A helical surface that displays aromatic and aliphatic side chains beside several arginines poses two chemical problems at once: a partner has to cover the nonpolar groups while accommodating the positive charges next to them. The surface belongs to a DUF2867 domain-containing protein from Actinokineospora, and the partner is a 94-residue minibinder. All structures here are computed, and every change in binding is a prediction rather than a measurement.

Target sequence, possibly one domain of the protein: MENELFGRPGRYAMRVDVPARGARLDLDGLGGDLCWYGLAWLWRLRILIGRLFGERLRLHRPDAVTVGSTVDWWTVASVDDTHLVLHTDQWFTGEAWLGYRIEDGVLTQVGALRPNGVIGRVYWWAVYPIHFVVFRVMARRQARRSR

Starting binder: SSAPSEEELRALNRAYSPRLRAIAEEAPNVEVAEAALALYARVLERVIEVFREEEEEEGEDEEDRRLERFLRAHLPIVRDALARARARRRRESQ

Predicted structure:
């Protein structure tokens, strides 16, 4: 999973690379609010849109970030000092992954979607243009937090 | 390492233009289409603002310039679709 996610992005994935400030991810402070993502206002809008489709996303900060921990609507699929993979099946648009990896002074962020039919495919392409910038802002936030 | 090229971004905008136009002209509910396009335009405007603020703090590189050019070209495409939806709404409200 980790190698597949951080490899060449497929059709419903987007990868961004930015310089890292440190060699390790800062896993403290994940979840419980929208600020750790970067662009909290946009995530608030995403949550509101999802409610129109029956989503009931909740915020949550785990005591520890380990495999199986809940970070907001994400479940930690894998984690160590240099990578984190988050997975959710709670989105109306389909299954989603958000991954971070630091390697050789570079932080890589990947977002991926397994679309839920036509709705998921339409959603992905509708938001695709702004995600180039959104992902860079999010990645730079995590890069600034790196240790 | 795999940021889209300038040509790939231009091709993306060329692909979006007719699809956004079709939404404006053919969606079953013109009021919903107009609202969605208006919201999308407002979000896009704000994202561009935030990106420029980020550039002031972080410095600007070539990828940042390329993505900004892309979004600034995308915005008129969305606004054109919005204008078409508004014109259609006026015709259908008669």
């Amino acid at each position: 999973m980790e190698n597949e996610l951080f490899g060449r992005p497929g059709r419903y994935a987007m990868r961004v690379d930015v310089p890292a400030r440190g060699a390790r991810l800062d896993l403290d402070g994940l979840g419980g609010d929208l600020c750790w993502y970067g662009l909290a206002w946009l995530w608030r809008l995403r949550i509101l849109i999802g409610r129109l489709f029956g989503e009931r996303l909740r915020l949550h900060r785990p005591d520890a970030v380990t495999v199986g921990s809940t970070v907001d609507w994400w479940t930690v699929a894998s984690v160590d000092d240099t990578h984190l993979v988050l997975h959710t099946d709670q989105w109306f648009t389909g299954e989603a992954w958000l991954g971070y990896r630091i390697e050789d002074g570079v932080l890589t962020q990947v977002g991926a979607l397994r679309p839920n039919g036509v709705i998921g495919r339409v959603y992905w392409w509708a938001v695709y243009p702004i995600h180039f910038v959104v992902f860079r802002v999010m990645a730079r936030r995590q890069a600034r937090r790196s240790r | 390492s795999s940021a889209p090229s300038e040509e790939e971004l231009r091709a993306l905008n060329r692909a979006y233009s007719p699809r956004l136009r079709a939404i404006a002209e053919e969606a079953p509910n013109v009021e919903v289409a107009e609202a969605a396009l208006a919201l999308y335009a407002r979000v896009l405007e704000r994202v561009i603002e935030v990106f420029r603020e980020e550039e002031e703090e972080e410095g600007e590189d070539e990828e940042d310039r390329r993505l900004e050019r892309f979004l600034r070209a995308h915005l008129p495409i969305v606004r054109d679709a919005l204008a078409r939806a508004r014109a259609r709404r006026r015709r259908e409200s008669q």

In the starting model, the binder's N-terminal loop and first helix lie against target Trp125, Tyr128, Pro129 and Phe132. Its second helix contacts target Leu39, Trp41 and Val133, and its third covers target Pro129, Phe132 and Val133. Binder Glu54, Glu58, Asp61, Glu63 and Asp64 form salt bridges with target Arg136, Arg140 and Arg144. Each candidate carries one or more substitutions in the binder and is compared with the incumbent, the best design up to that point.

Phe51→Arg is predicted to impair binding. This position, in the binder's second helix, rests against target Val133, and arginine keeps that contact. The loss probably comes from placing a charged group beside a nonpolar side chain, on a surface that is already positive. The starting design remains the incumbent.

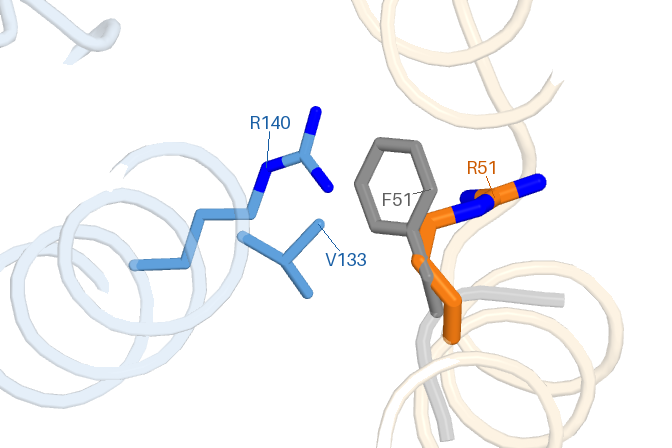
Phe51→Arg near target Val133 and Arg140, with the old side chain in gray, the new one in orange and target residues in blue. The close-ups each come from a single predicted structure, whose polar contacts are dashed; the text goes by what most predictions agree on, which may be fewer bonds.

For Arg46→Glu + Val50→Phe + Glu63→Lys, the predicted effect is strongly negative. In the incumbent, Arg46 lies against target Trp41, Val50 against target Leu39, and Glu63 pairs with target Arg136. The candidate yields no reliable bound arrangement, so its contacts cannot be assessed. Reversing the charge opposite Arg136 is a plausible cause, but the three substitutions cannot be separated. None is retained.

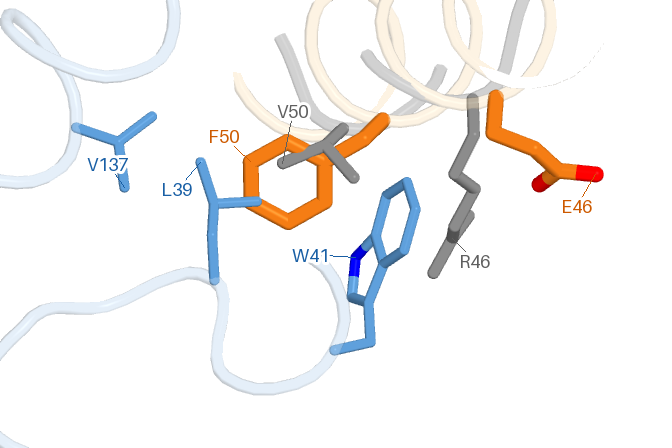
Val50→Phe and Arg46→Glu, with target Leu39, Trp41 and Val137.

Val43→Trp + Glu54→Tyr + Leu71→Trp is expected to reduce affinity sharply. Again the binder cannot be placed with confidence. Val43 only grazes target Trp41, Leu42, Leu45 and Ile130, Leu71 contacts target Val133, and Glu54 pairs with target Arg144. Three large aromatics may crowd the interface while also removing a salt bridge. The incumbent stands.

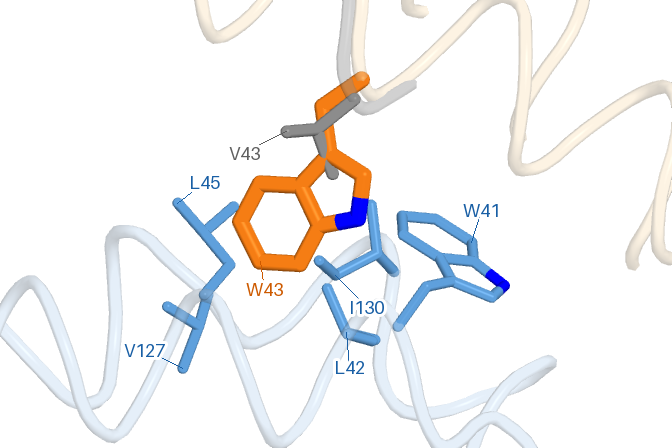
Val43→Trp, laid onto the earlier design's pose, with target Trp41, Leu42, Leu45, Val127 and Ile130.

With Ser2→Asn + Val43→Thr + His74→Phe, predicted binding is improved. Asn2, in the N-terminal loop, rests against target Pro9 and Arg15, whereas serine only skimmed target Arg15 and Asp17. Thr43, similar in size to valine, makes firmer contact with target Trp41. Phe74, in the third helix, keeps the contact with target Pro129 and offers it a less polar ring, which may suit proline better.

Elsewhere, binder Arg19 and Ile23 reach target Trp125 and binder Leu67 reaches target Val133, while binder Phe70 leaves target Phe132. The gain cannot be assigned to any one substitution. All three are carried forward in the new incumbent.

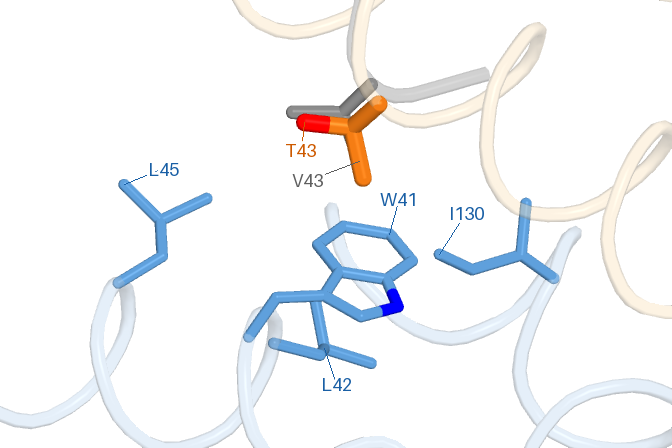
Val43→Thr among target Trp41, Leu42, Leu45 and Ile130.

Arg10→Asp leaves predicted binding essentially unchanged. Neither side chain makes a persistent contact with the target from this position in the first helix, which may be why even a charge reversal is tolerated. A contact appears between binder Val47 and target Val134 without evident benefit, and the substitution is not kept.

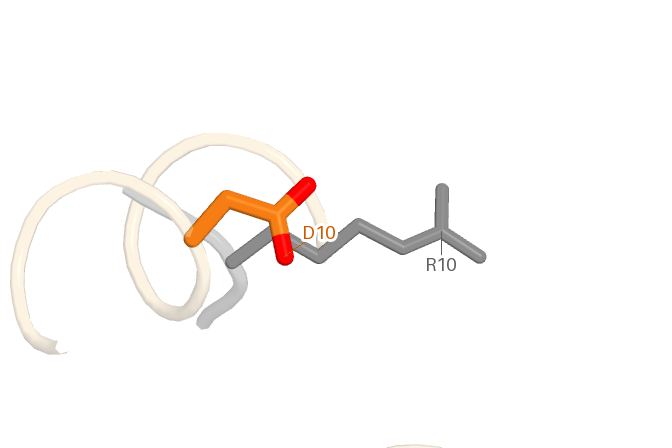
Arg10→Asp, with no target residue close enough to be drawn.

The predicted effect of Tyr16→Glu is large and negative. Tyrosine, in the first helix, lies against target Trp125 and Pro129 and hydrogen-bonds to the Trp125 backbone. Glutamate retains only the proline contact, and binder Ile23 also loses Trp125. A new backbone hydrogen bond from binder Ser1 to target Asp17 does not compensate. A carboxylate appears to be a poor replacement for a ring that both covers nonpolar surface and donates a hydrogen bond, and Tyr16 stays.

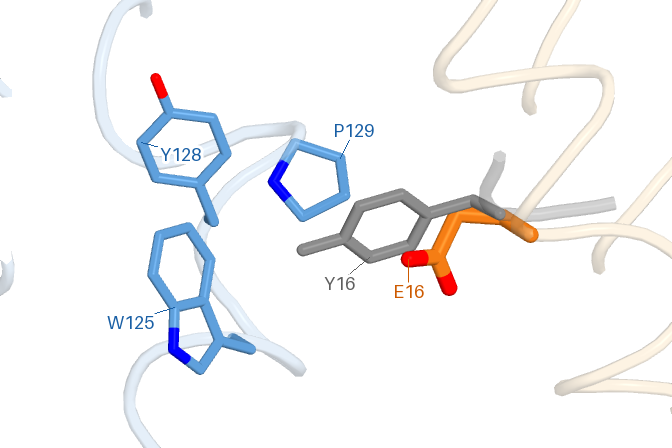
Tyr16→Glu beside target Trp125, Tyr128 and Pro129.

Ser17→Ala has a neutral predicted effect. Although next to Tyr16 in sequence, neither serine nor alanine steadily engages the target, consistent with the way adjacent residues of a helix point in different directions. Binder Glu54 gains a contact with target Val137, but the incumbent is not displaced.

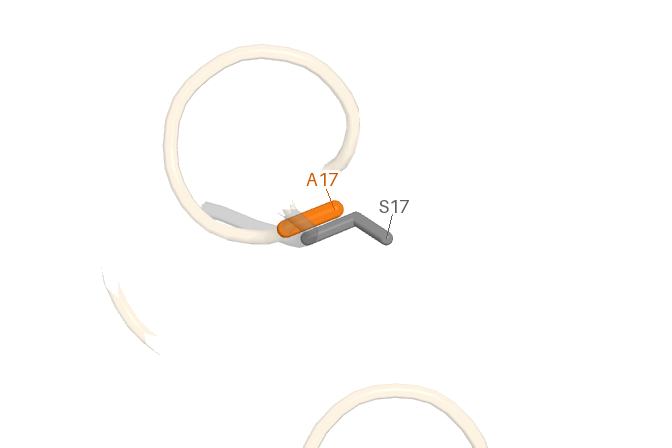
Ser17→Ala, with no target residue near enough to be shown.

Pro4→Leu + Arg46→Glu + Glu54→Lys is predicted to impair binding severely. No dependable model of the complex emerges. The substitutions remove the proline that meets target Phe132, replace the arginine lying against target Trp41, and put a positive charge where Glu54 paired with target Arg144. Repulsion is a reasonable suspect, although Arg46→Glu has now appeared in two such candidates and may also contribute. All three are discarded.

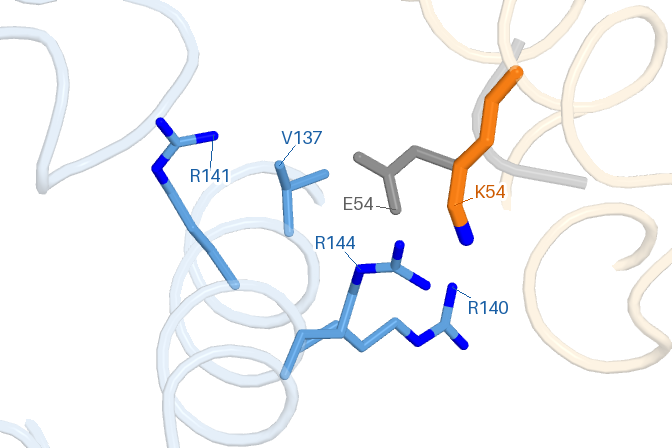
Glu54→Lys with target Val137, Arg140, Arg141 and Arg144.

Under Tyr16→Phe + Glu58→Arg + Phe70→His, predicted binding is greatly reduced. Phe16 still touches target Trp125 and Pro129 but lacks the hydroxyl for the backbone hydrogen bond. Arg58 gives up salt bridges to target Arg21 and Arg144 and sits against the like charge of target Arg140. His70 keeps the contact with target Pro129 and adds a hydrogen bond to its backbone, while binder Arg19 and Ile23 lose target Trp125. The losses seem to outweigh the new interactions, in unknown proportions, and the incumbent is retained.

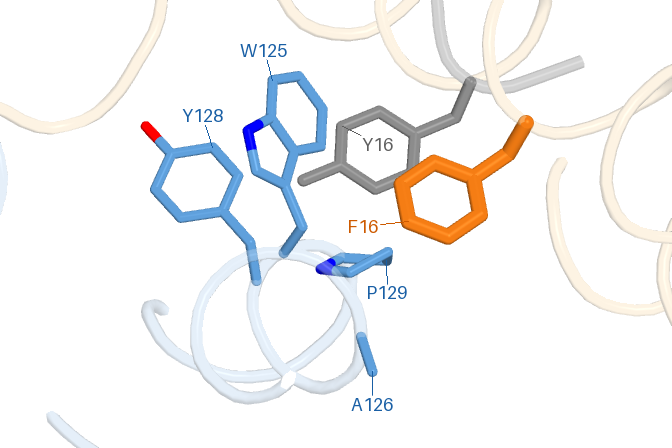
Tyr16→Phe with target Trp125, Ala126, Tyr128 and Pro129.

After Leu39→Arg, in the binder's second helix, predicted binding is about the same. Both side chains contact target Leu45. The aliphatic stem of arginine may stand in for leucine while its charged end remains in solvent. Added contacts from binder Val47 and Glu54 to target Val134 and Val137, respectively, bring no clear advantage, so leucine is kept.

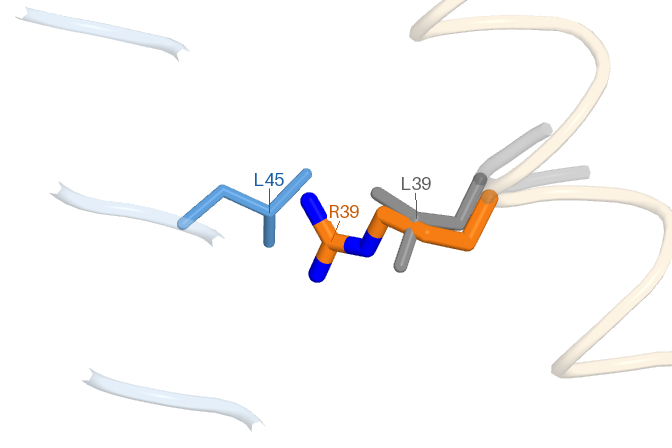
Leu39→Arg in the binder, next to target Leu45.

Glu54→Gln + Glu63→Trp + Leu67→Trp is expected to reduce affinity substantially. Gln54 touches target Val137 but cannot form the salt bridge to target Arg144. Trp63 loses both the ion pair and the close contact with target Arg136, finding no stable partner. Trp67 spans target Phe132 and Val133, where leucine met only the latter. The broader contact apparently fails to offset two lost carboxylates, although the tryptophan could itself be unfavorable. The candidate is set aside.

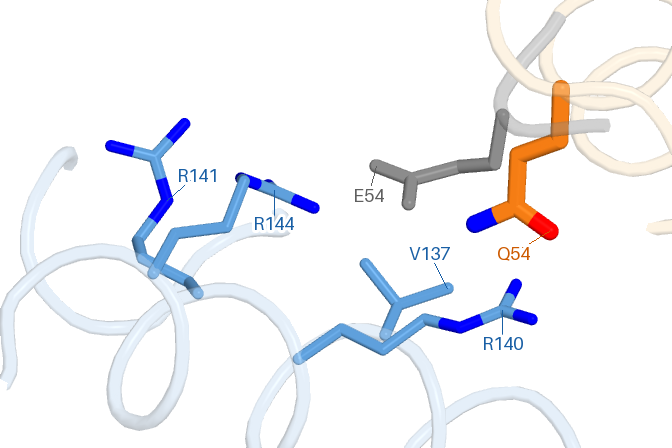
Glu54→Gln with target Val137, Arg140, Arg141 and Arg144.

For Leu12→Phe + Asp64→Glu + Leu71→Tyr, predicted binding is much reduced. The bound position is too uncertain to yield contacts. In the incumbent, Leu12 meets target Tyr128, Leu71 meets target Val133, and Asp64 bridges target Arg136 and Arg140. Charge is conserved and every side chain grows, which suggests a problem of fit without locating it. The incumbent is unchanged.

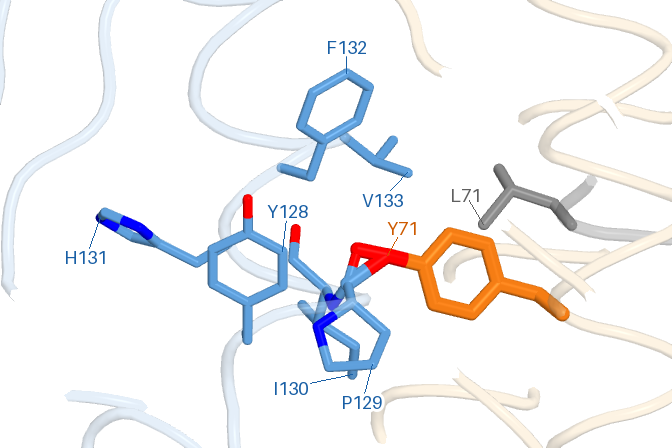
Leu71→Tyr beside the target stretch from Tyr128 to Val133.

Leu67→Ala has a strongly negative predicted effect. Leucine extends from the third helix to target Val133, whereas alanine scarcely reaches either that residue or target Phe132. Binder Glu63 also loses its close packing against target Arg136. New contacts from binder Phe70 to target Phe132 and binder Glu54 to target Val137 do not make up the difference. The short side chain probably leaves a nonpolar gap, and Leu67 is kept.

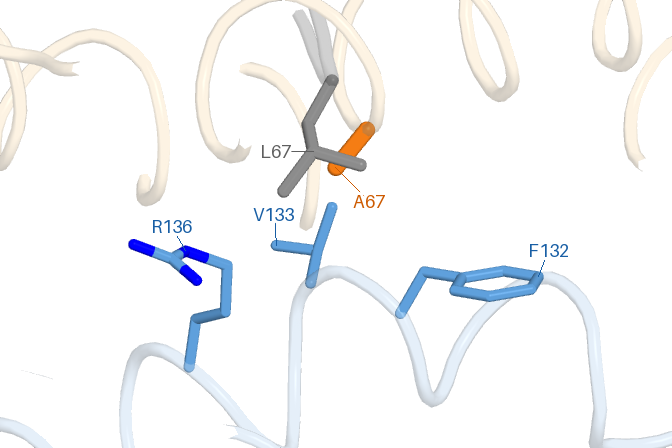
Leu67→Ala opposite target Phe132, Val133 and Arg136.

Phe51→Leu is predicted to improve binding. Leucine preserves the contact with target Val133. Nearby, binder Glu54 settles against target Val137 and binder Glu58 against target Arg140, while binder Leu71 loses Val133. A smaller nonpolar side chain may let the second helix seat better, although the Glu54 contact also arose in candidates that brought no gain. Together with the arginine result, this suggests a preference for a compact, uncharged residue. The candidate becomes the incumbent.

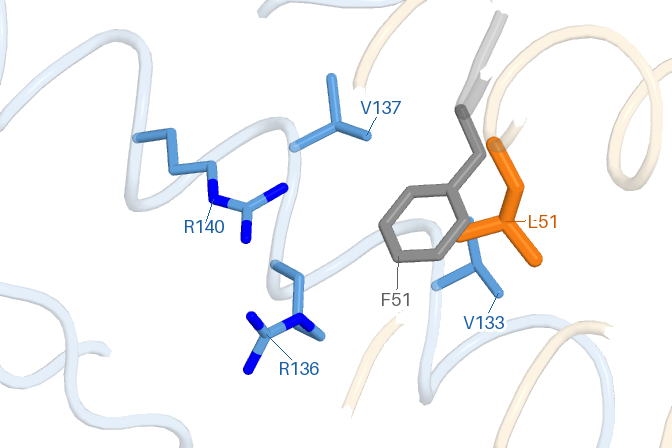
Phe51→Leu with target Val133, Arg136, Val137 and Arg140.

Ser1→Gly + Asn2→Ser + Leu67→Ala is expected to reduce affinity markedly. Ser2 loses the contact with target Arg15, which Gly1 only brushes. Ala67 falls short of target Phe132 and Val133, both covered by leucine in this incumbent. Binder Leu12 leaves target Phe132, and binder Arg19 and Leu20 leave target Trp125, though binder Tyr40 and Leu71 gain target Ile130 and Pro129, respectively. Leu67→Ala alone gave a large predicted loss earlier, so it is the likeliest cause. None of the three is adopted.

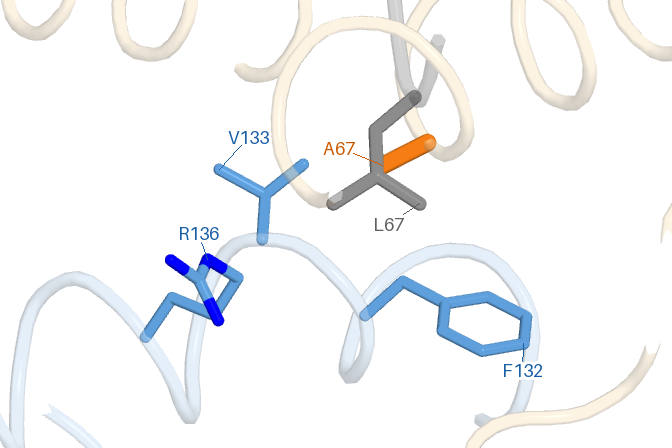
Leu67→Ala with target Phe132, Val133 and Arg136.

The best design overall carries Ser2→Asn + Val43→Thr + Phe51→Leu + His74→Phe. Its predicted binding is greatly improved over the start, and its interface is modelled with confidence.

Final binder: SNAPSEEELRALNRAYSPRLRAIAEEAPNVEVAEAALALYARTLERVIEVLREEEEEEGEDEEDRRLERFLRAFLPIVRDALARARARRRRESQ

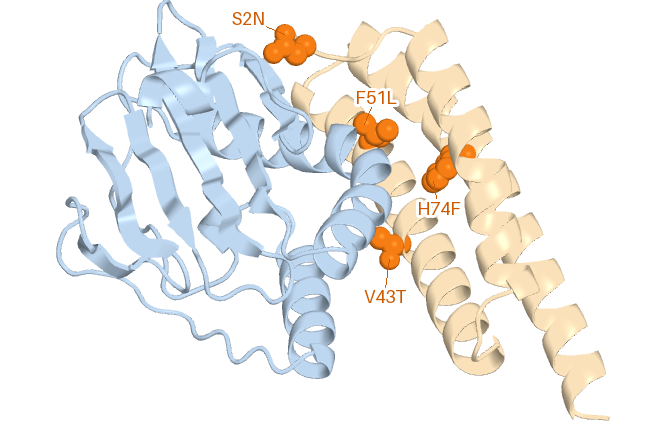
The whole final complex, with the target in pale blue, the binder in pale orange and side chains that differ from the start as orange spheres.

The predictions favor a binder that covers the nonpolar face from target Trp125 to Val133 and meets the adjoining arginines with carboxylates. Single substitutions give the clearest guidance: tyrosine at binder position 16 against target Trp125 and Pro129, leucine rather than alanine at 67 against target Phe132 and Val133, and leucine rather than phenylalanine or arginine at 51. In the final model, binder Pro4, Leu9 and Leu12 also cover target Phe132, binder Arg19, Leu20 and Ile23 meet target Trp125, and binder Phe70 and Phe74 meet target Pro129. Asn2, Thr43 and Phe74 are supported only as a set.

Acidic residues at binder positions 54, 58, 61, 63 and 64 pair with target Arg136, Arg140 and Arg144. Every candidate that removes one of these charges has a large predicted loss, though always alongside other substitutions. The predictions disfavor positive charge opposite these arginines, glutamate at 16, a truncated side chain at 67, and several enlargements of interface residues at once. Binder positions 10, 17 and 39 tolerate the substitutions tried, with no expected gain.